An antibody Fv against an ABM domain-containing protein

The starting design was an antibody Fv that lay across helices and an adjoining loop of its target, an ABM domain-containing protein from Cytophagia. All structures and binding effects described here were predicted by computation, and none was measured in a laboratory. Numbering runs sequentially along each chain.

Target: MTFRLNSNIPDDDFSLVNKEVGAFLQKQAGFVSRELGKVNDSTWIDVLRWQSRKHFEEAYAKSADDETVKRMSDMINFDTVLPLSFNVHPISFQ

Starting design: VH: QVQLTESGPGLVAPSQSLSITCTVSGFSLTSYRIHWVRQPPGKGLEWLVVILIDGDTYYNSALKSRLSISKDNSKSQVFLKMNSLQTDDTAMYYCARGKTMAYWGQGTTLTVSS VL: DIELTQSPATLSVTPGDSVSLSCRASQSDFLNFHWYQQKSHESPRLLIKYVIIRESGIPSRFSGSGSGTDFTLSINSVETEDFGMYFCQQVLDDVATFGGGTKLEIK

Folding the sequences together gives this model.
Amino acid sequence: MTFRLNSNIPDDDFSLVNKEVGAFLQKQAGFVSRELGKVNDSTWIDVLRWQSRKHFEEAYAKSADDETVKRMSDMINFDTVLPLSFNVHPISFQ
Amino acid sequence: QVQLTESGPGLVAPSQSLSITCTVSGFSLTSYRIHWVRQPPGKGLEWLVVILIDGDTYYNSALKSRLSISKDNSKSQVFLKMNSLQTDDTAMYYCARGKTMAYWGQGTTLTVSS
Amino acid sequence: DIELTQSPATLSVTPGDSVSLSCRASQSDFLNFHWYQQKSHESPRLLIKYVIIRESGIPSRFSGSGSGTDFTLSINSVETEDFGMYFCQQVLDDVATFGGGTKLEIK
């Protein structure tokens, strides 16, 4: 997905919270990998890979109770998010 | 501060056309999509149409033949037109901003009556 | 076309009760699903976006859940300001649809 942050959110603050989100993701069944970065001065891209859609859905449900994921979500301008849903299968890019 | 304000004729005779305007402030129409949603008295919400930042439009399929939407980015205005009005088009008409409609106007009442 | 079925149509409760409102979608598009509140004589208010994410300023007693075609809005310990209408919404290919609504009223 691609997105912009809310106004007055520094890139370093978003990067820092996402290191903690990485720890949450590593604990989730079926998590494969994550690539998070910027595509220009204001637009971020976040690509997550899961073994199945069911694994992703279970992790997404658990994220509702995770304070670090909630802090990260509060930084995102959800009006700018493209796209939110995807079918991800185990794919090696390495 | 983000604001949306609807304005329209209030009362319209059957078979006539509706023209209502959503005037926005605190943001640019080049950055956010705008929806129209209506609510008949005592009933639920009915989504009508959206105009995207690039001008693309998507309509409620049941009403598409009677609806059109346009905008003027420089005037911060979005326009809804509906043809062939009937009494069951009587409703509160709202405009709302964004993919998740986090900001709404106060609405404007349209009454379709002789 | 998307169809959303909300149940029950009316829910009568006493302040302090915990409740669940149900919404069933005719098509599976799991994430693009949202909940709105509307109090009498007010514009709708976004409560929950993308199934589980509370909008800024929404009290923690509101929570969303669901998967596939079945979605739930839960309110822990209903307060007097929570009475009103609740609408679910699904968006598919930029076309939005609202459910018929659930009225939460005082018992």
């Amino acid at each position: 997905m691609t997105f912009r942050l809310n106004s007055n959110i520094p890139d370093d603050d978003f990067s820092l919270v996402n290191k903690e989100v990485g720890a949450f993701l590593q604990k989730q069944a079926g998590f494969v990998s994550r690539e998070l970065g910027k595509v220009n001065d204001s637009t971020w891209i976040d690509v997550l890979r899961w073994q199945s859609r069911k694994h992703f859905e279970e992790a997404y449900a658990k994220s509702a109770d995770d304070e670090t994921v909630k802090r990260m979500s509060d930084m995102i301008n959800f009006d700018t998010v493209l796209p939110l849903s995807f079918n991800v299968h185990p794919i090696s890019f390495q | 501060q983000v604001q949306l304000t609807e304005s329209g004729p209030g009362l319209v005779a059957p078979s006539q056309s509706l023209s209502i305007t959503c005037t926005v402030s605190g943001f640019s129409l080049t950055s956010y999509r705008i929806h129209w949603v209506r609510q008949p008295p005592g009933k639920g919400l009915e989504w009508l149409v959206v105009i995207l930042i690039d001008g693309d439009t998507y309509y409620n399929s049941a009403l598409k033949s009677r609806l059109s939407i346009s905008k003027d980015n420089s005037k911060s205005q979005v326009f809804l037109k509906m043809n062939s009005l009937q009494t069951d088009d009587t409703a509160m008409y709202y405009c709302a901003r964004g993919k998740t409609m986090a900001y709404w106007g106060q609405g404007t009442t349209l009454t379709v009556s002789s | 076309d998307i169809e959303l079925t909300q149940s029950p149509a009316t829910l009568s409760v006493t302040p302090g009760d915990s409740v669940s409102l149900s919404c069933r979608a005719s098509q599976s598009d799991f994430l693009n699903f949202h909940w709105y509140q509307q109090k009498s004589h007010e514009s709708p208010r976004l409560l929950i976006k993308y199934v589980i994410i509370r909008e800024s300023g929404i009290p923690s007693r509101f929570s969303g859940s669901g998967s596939g075609t079945d979605f739930t809005l839960s309110i822990n310990s209903v307060e007097t300001e929570d009475f009103g209408m609740y609408f679910c919404q699904q968006v598919l290919d930029d076309v939005a649809t609202f459910g018929g609504g659930t009225k939460l009223e005082i018992k």

The heavy chain gathered around target Asp79: Tyr32 packed against it, Arg97 formed a salt bridge with it, and Lys99 hydrogen-bonded to it and to the target Val81 backbone. Light-chain Leu31, Lys49, Tyr50, Ile52 and Ile53 covered a largely hydrophobic patch made of target Phe56, Tyr60, Ala64, Phe78 and Leu84. Each mutant was compared with the parent sequence, meaning the best design up to that point.

The first mutant carried light-chain Y50R and R54P, both in CDR-L2. Tyr50 had packed on target Phe78 and Leu84, with a backbone hydrogen bond to target Tyr60, while Arg54 lay near the like charge of target Lys70. The mutant scored below the parent sequence and had no reliable placement on the target. Arginine probably suited the hydrophobic patch poorly, and proline may have strained the loop.

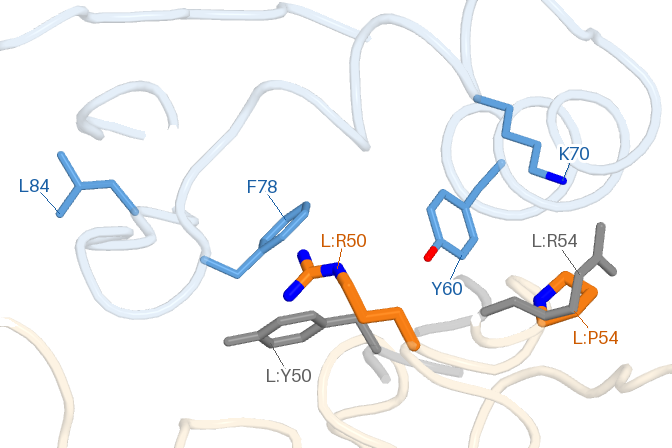
Light-chain Y50R and R54P near target Tyr60, Lys70, Phe78 and Leu84, with old side chains gray, new ones orange and target residues blue. Dashes in these pictures mark polar contacts in a single prediction; only those that persist from model to model count as bonds in the text.

Heavy-chain Y32W and G98Q enlarged the CDR-H1 tyrosine resting on target Asp79 and a CDR-H3 glycine that grazed it. The modelled interface deteriorated. No dependable binding geometry emerged, perhaps because the added bulk crowded the aspartate.

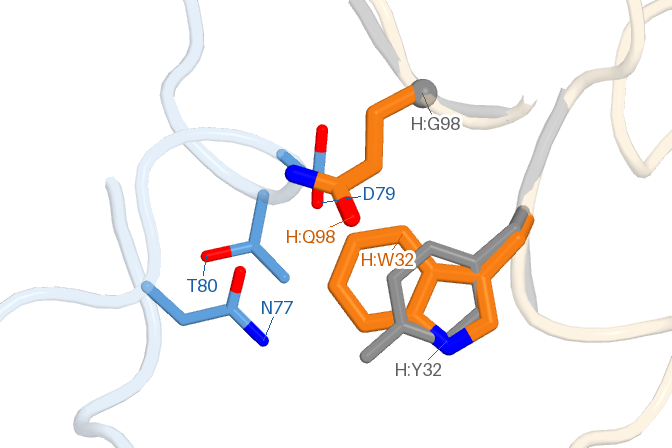
Heavy-chain Y32W and G98Q, laid onto the earlier design's pose, near target Asn77, Asp79 and Thr80.

Light-chain D29S, Y50F and I52V came next. Asp29 had no lasting target contact, Tyr50 sat on target Phe78 and Leu84, and Ile52 on target Tyr60 and Ala64. The modelled interface improved, and this became the parent sequence. Phe50 kept the backbone hydrogen bond to target Tyr60 and now packed on target Phe78, Val81 and Pro83. Val52 retained its partners, and Ser29 made no steady contact. Light-chain Arg54 left target Lys70 for a salt bridge with target Asp65, and light-chain Ser67 packed against and hydrogen-bonded to target Glu57. A small shift that relieved charge repulsion could explain the gain, although no single substitution could be credited.

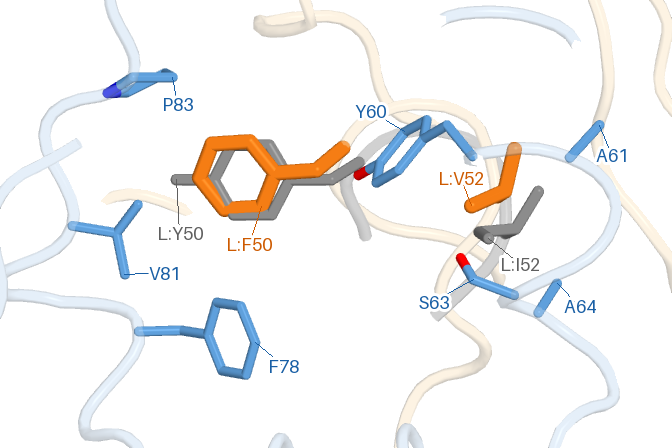
Light-chain Y50F and I52V with target Tyr60, Ala64, Phe78, Val81 and Pro83.

Heavy-chain Y32S removed the ring lying on target Asp79, while light-chain N32T changed a CDR-L1 residue with no regular partner. This pair scored above the parent sequence and was carried forward. Ser32 only brushed target Asp79, and Thr32 just reached target Pro83. Such faint contacts did not explain the result, though serine may have given the aspartate more room.

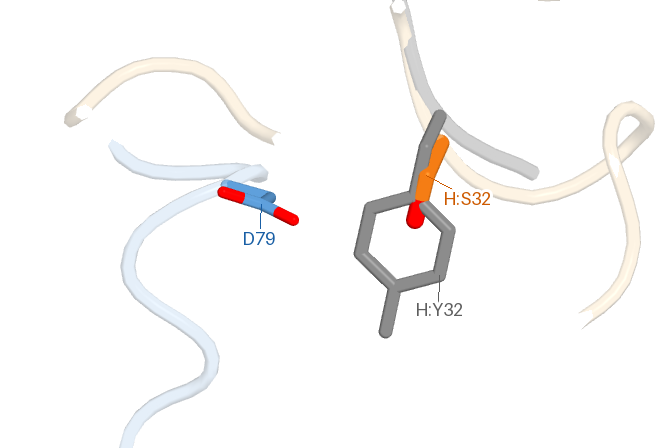
Heavy-chain Y32S beside target Asp79.

Light-chain L31Q and F50M altered the hydrophobic center of the interface, where Leu31 now touched target Phe56, Tyr60 and Pro83, and Phe50 touched target Phe78, Val81 and Pro83. The mutant scored far below the parent sequence, and its position on the target was uncertain. A polar amide and a flexible methionine were probably poor replacements for a branched hydrocarbon and a flat ring.

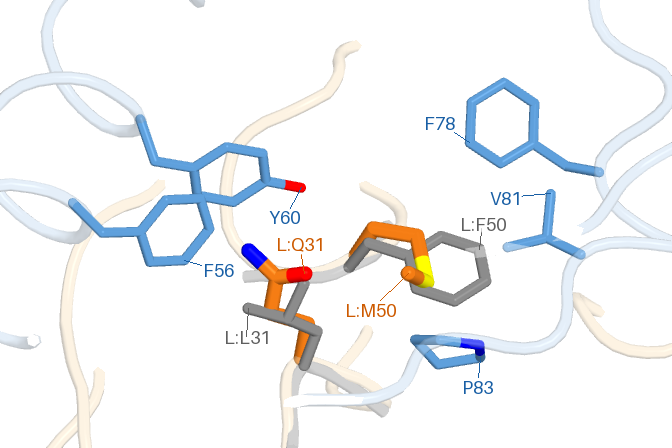
Light-chain F50M and L31Q among target Phe56, Tyr60, Phe78, Val81 and Pro83.

Heavy-chain T100V was combined with light-chain F30P and V52A. Thr100 had skimmed target Asp79, Phe30 had spanned target Phe56, Pro83, Leu84 and Ser85, and Val52 had met target Tyr60 and Ala64. The modelled interface deteriorated sharply, leaving no credible pose. Both light-chain substitutions removed packing surface, a likely cost, and proline may also have reshaped CDR-L1.

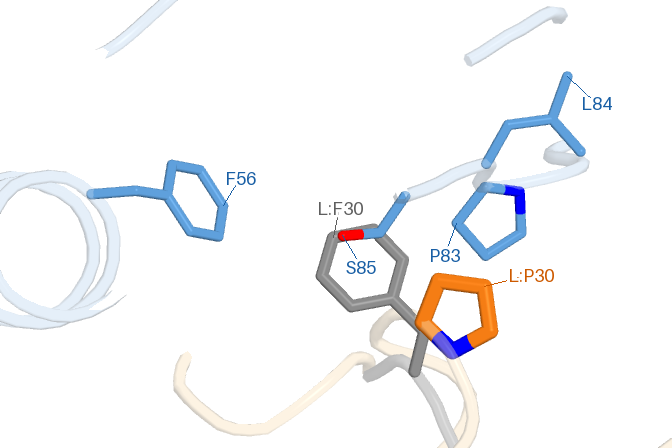
Light-chain F30P with target Phe56, Pro83, Leu84 and Ser85.

Light-chain F50T and R54I replaced the ring on target Phe78 and the arginine that paired with target Asp65 and hydrogen-bonded to the target Ala64 backbone. This combination fell far below the parent sequence and could not be placed with confidence. Threonine was probably too small to fill the ring's space, and isoleucine could make neither of the arginine's polar interactions.

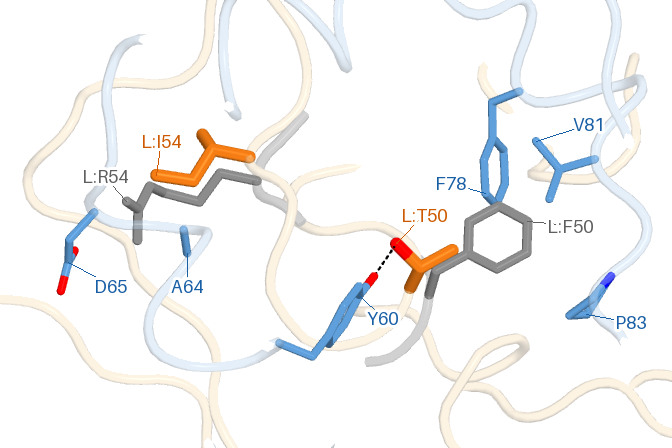
Light-chain F50T and R54I near target Tyr60, Ala64, Asp65, Phe78, Val81 and Pro83.

Heavy-chain K99A shortened the lysine bonded to target Asp79 and Val81, and light-chain V51L lengthened a residue at the edge of target Tyr60. The modelled interface was essentially unchanged, so the parent sequence stayed. Ala99 still packed on target Asp79 but lost the hydrogen bonds. Leu51 packed on target Tyr60, while light-chain Ser67 stopped packing on target Glu57. Gains and losses may have cancelled.

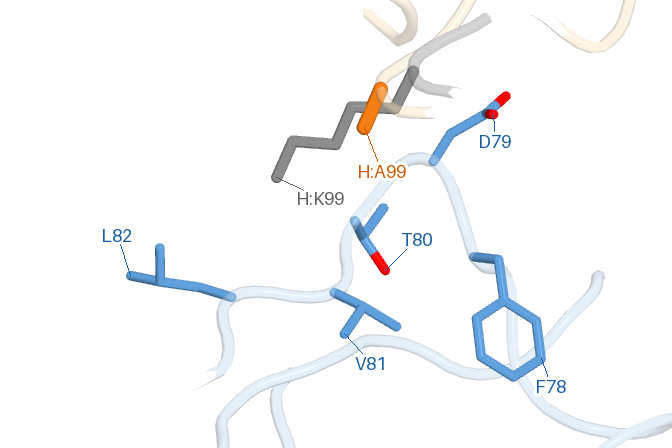
Heavy-chain K99A near target Phe78, Asp79, Thr80, Val81 and Leu82.

Heavy-chain R33Q accompanied light-chain T32E and F50Y. Arg33 had no consistent target contact, Thr32 grazed target Pro83, and Phe50 lay on target Phe78, Val81 and Pro83. The mutant scored below the parent sequence. Gln33 found no partner, Tyr50 preserved the phenylalanine's contacts, and Glu32 packed on target Pro83. The contacts offered no clear explanation, although an acid beside a nonpolar proline may have been costly to shield from water.

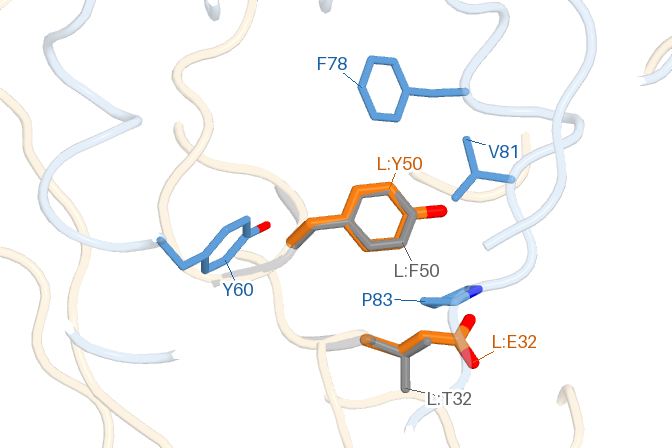
Light-chain F50Y and T32E with target Tyr60, Phe78, Val81 and Pro83.

Light-chain T32F and R54I changed the threonine bordering target Pro83 and the arginine holding target Ala64 and Asp65. A large deterioration of the modelled interface followed, with no trustworthy pose. This second appearance of R54I strengthened the case for the salt bridge, but the new ring could also have interfered.

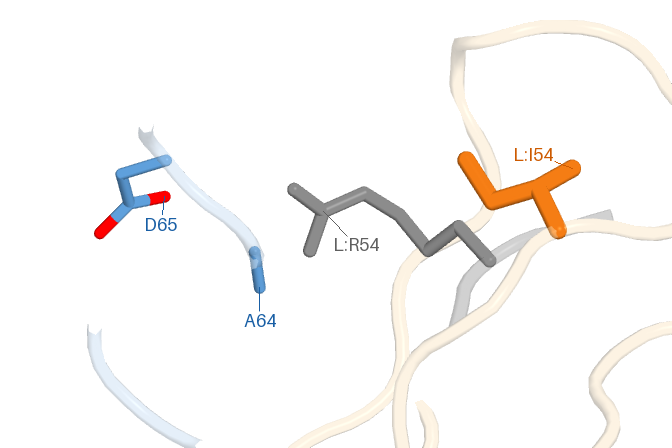
Light-chain R54I beside target Ala64 and Asp65.

Heavy-chain S32F was joined by light-chain F50S and I53K. Ser32 had lightly touched target Asp79, and both Phe50 and Ile53 had packed on target Phe78. The mutant scored far below the parent sequence and settled into no convincing arrangement. Serine and lysine presumably deprived target Phe78 of hydrophobic cover, while the heavy-chain ring may have crowded target Asp79.

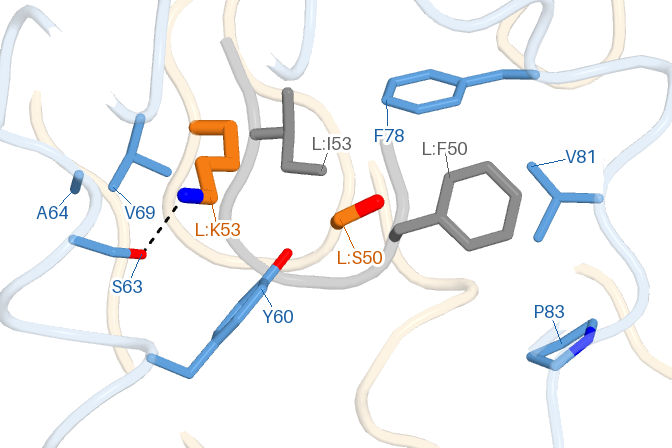
Light-chain F50S and I53K near target Tyr60, Ala64, Phe78, Val81 and Pro83.

Heavy-chain S32Y restored the original tyrosine, and light-chain T32G removed a side chain; the old residues had only grazed target Asp79 and Pro83, respectively. The modelled interface deteriorated greatly, and the pose became unreliable. Since the starting design had accommodated this tyrosine, a simple clash was an incomplete explanation. Glycine may have loosened CDR-L1.

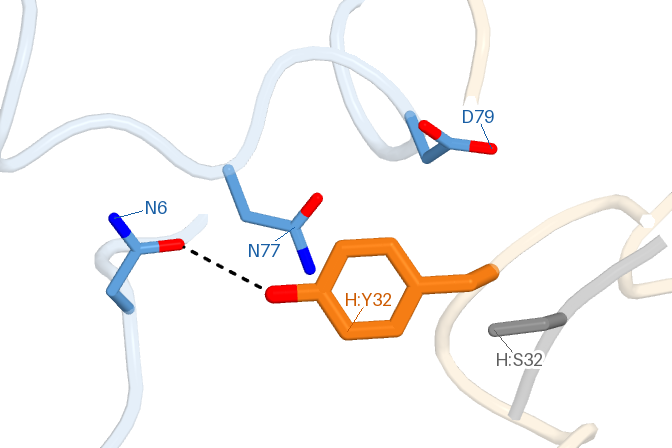
Heavy-chain S32Y near target Asn6, Asn77 and Asp79.

Heavy-chain G98R changed the glycine skirting target Asp79, and light-chain L31Q changed the leucine on target Phe56, Tyr60 and Pro83. Together they scored far below the parent sequence. Arg98 packed on target Asp79 and formed a salt bridge with it, while Gln31 kept target Tyr60 and Pro83 but lost Phe56. The new ion pair apparently could not offset poorer hydrophobic packing, or giving up the glycine carried its own cost.

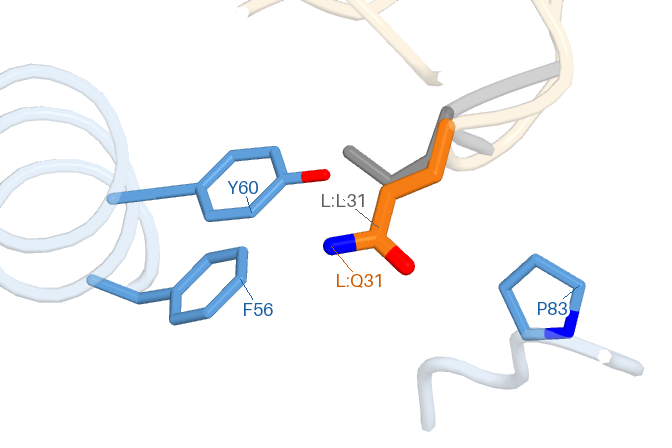
Light-chain L31Q with target Phe56, Tyr60 and Pro83.

Heavy-chain S32Y and K99Y put tyrosines in place of the serine near target Asp79 and the lysine bonded to target Asp79 and Val81. The modelled interface deteriorated markedly, and no well-supported pose remained. Because the mutant containing Ala99 had held level, added bulk seemed a likelier cause than loss of the lysine alone.

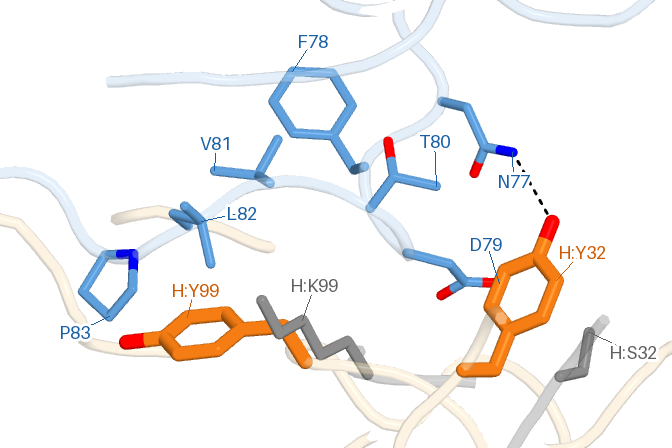
Heavy-chain K99Y and S32Y near target Asn77, Phe78, Asp79, Val81 and Pro83.

Light-chain L31M, T32M and V52W acted on the leucine against target Phe56, Tyr60 and Pro83, the threonine near target Pro83, and the valine against target Tyr60 and Ala64. The result scored below the parent sequence. Both methionines packed only on target Pro83. Trp52 spread over target Phe56, Glu57, Tyr60 and Ala61, but light-chain Phe50 lost its backbone hydrogen bond to target Tyr60. The large indole may have displaced its neighbors, a reminder that wider contact at one position can cost contacts elsewhere.

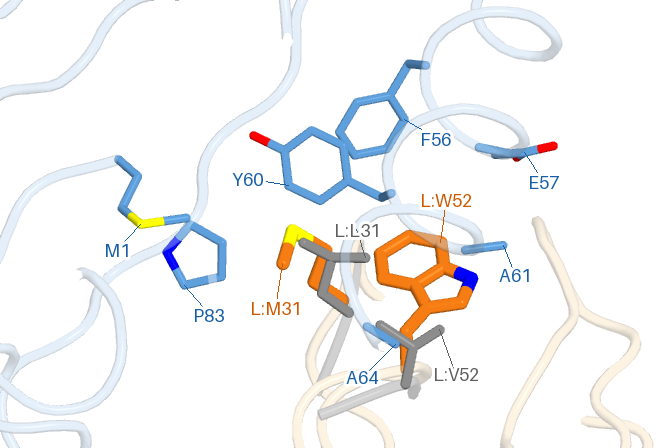
Light-chain V52W and L31M with target Phe56, Glu57, Tyr60, Ala61, Ala64 and Pro83.

Light-chain T32R, F50Y and L92D changed the threonine beside target Pro83, the ring on target Phe78, Val81 and Pro83, and a CDR-L3 leucine without a steady partner. The mutant scored about level with the parent sequence, which was retained. Arg32 packed on target Pro83 and hydrogen-bonded to its backbone, Tyr50 maintained the existing contacts, and Asp92 gained none. Either aromatic ring therefore seemed workable at light-chain position 50.

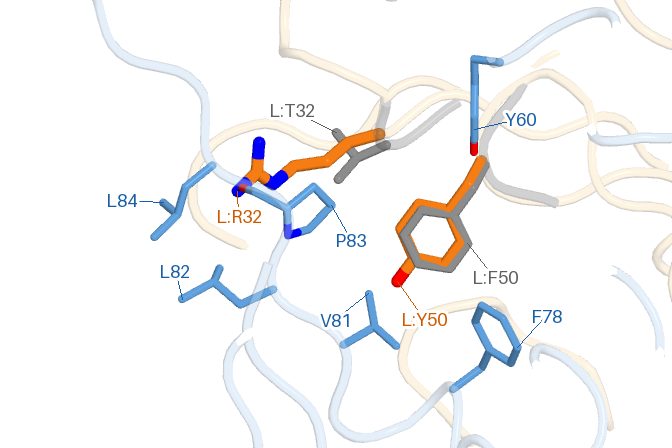
Light-chain F50Y and T32R with target Tyr60, Phe78, Val81, Pro83 and Leu84.

Light-chain L31N and I53V replaced the leucine on target Phe56, Tyr60 and Pro83 and the isoleucine on target Phe78. The modelled interface deteriorated severely, with no secure placement. Asparagine, like glutamine before it, probably matched the aromatic surface badly, and valine may have fallen short of target Phe78.

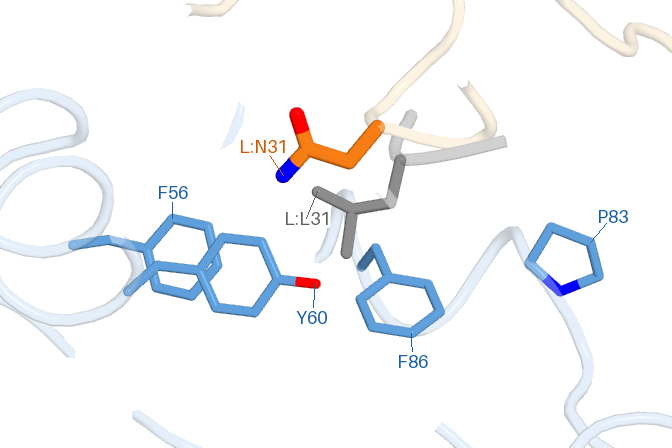
Light-chain L31N near target Phe56, Tyr60, Pro83 and Phe86.

Heavy-chain I53E changed a CDR-H2 residue with no persistent target contact, and light-chain V51L again extended the valine bordering target Tyr60. The modelled interface improved, and both substitutions were kept. Leu51 packed on target Tyr60, light-chain Ser67 again lost its packing on target Glu57, and Glu53 made no steady contact. Fuller coverage of the tyrosine, this time with heavy-chain Lys99 intact, was a plausible reason, although an indirect effect of the glutamate could not be excluded.

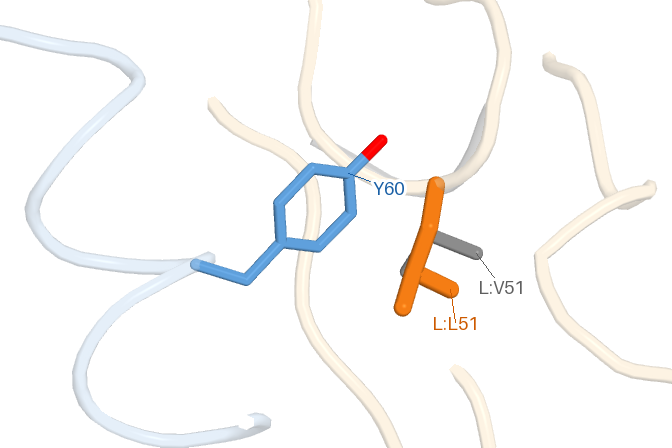
Light-chain V51L beside target Tyr60.

That mutant was the best overall and scored far above the starting design, with moderate confidence in its predicted interface. It carried heavy-chain Y32S and I53E, and light-chain D29S, N32T, Y50F, V51L and I52V.

Final design: VH: QVQLTESGPGLVAPSQSLSITCTVSGFSLTSSRIHWVRQPPGKGLEWLVVILEDGDTYYNSALKSRLSISKDNSKSQVFLKMNSLQTDDTAMYYCARGKTMAYWGQGTTLTVSS VL: DIELTQSPATLSVTPGDSVSLSCRASQSSFLTFHWYQQKSHESPRLLIKFLVIRESGIPSRFSGSGSGTDFTLSINSVETEDFGMYFCQQVLDDVATFGGGTKLEIK

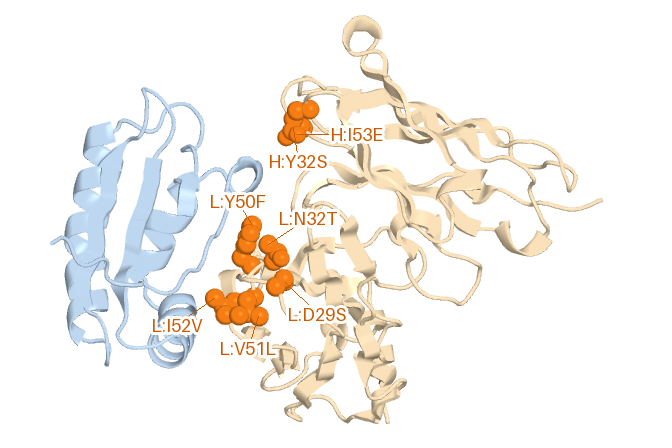
The whole final complex, with the target pale blue, the binder pale orange and side chains that differ from the start as orange spheres.

The substitutions always came in groups, so each lesson is an inference. The predictions favored close hydrophobic coverage of target Phe56, Tyr60, Phe78 and Pro83, supplied mainly by the light chain: phenylalanine at 30, leucine at 31, an aromatic ring at 50, and moderately sized aliphatic side chains at 51 to 53. Around that core they favored light-chain Arg54 paired with target Asp65, heavy-chain Lys99 bonded to target Asp79 and Val81, and a small residue at heavy-chain position 32. They disfavored mutants with polar side chains at light-chain positions 31 and 53, a non-aromatic residue at light-chain 50, tryptophan or alanine at light-chain 52, loss of light-chain Arg54, or added heavy-chain bulk around target Asp79.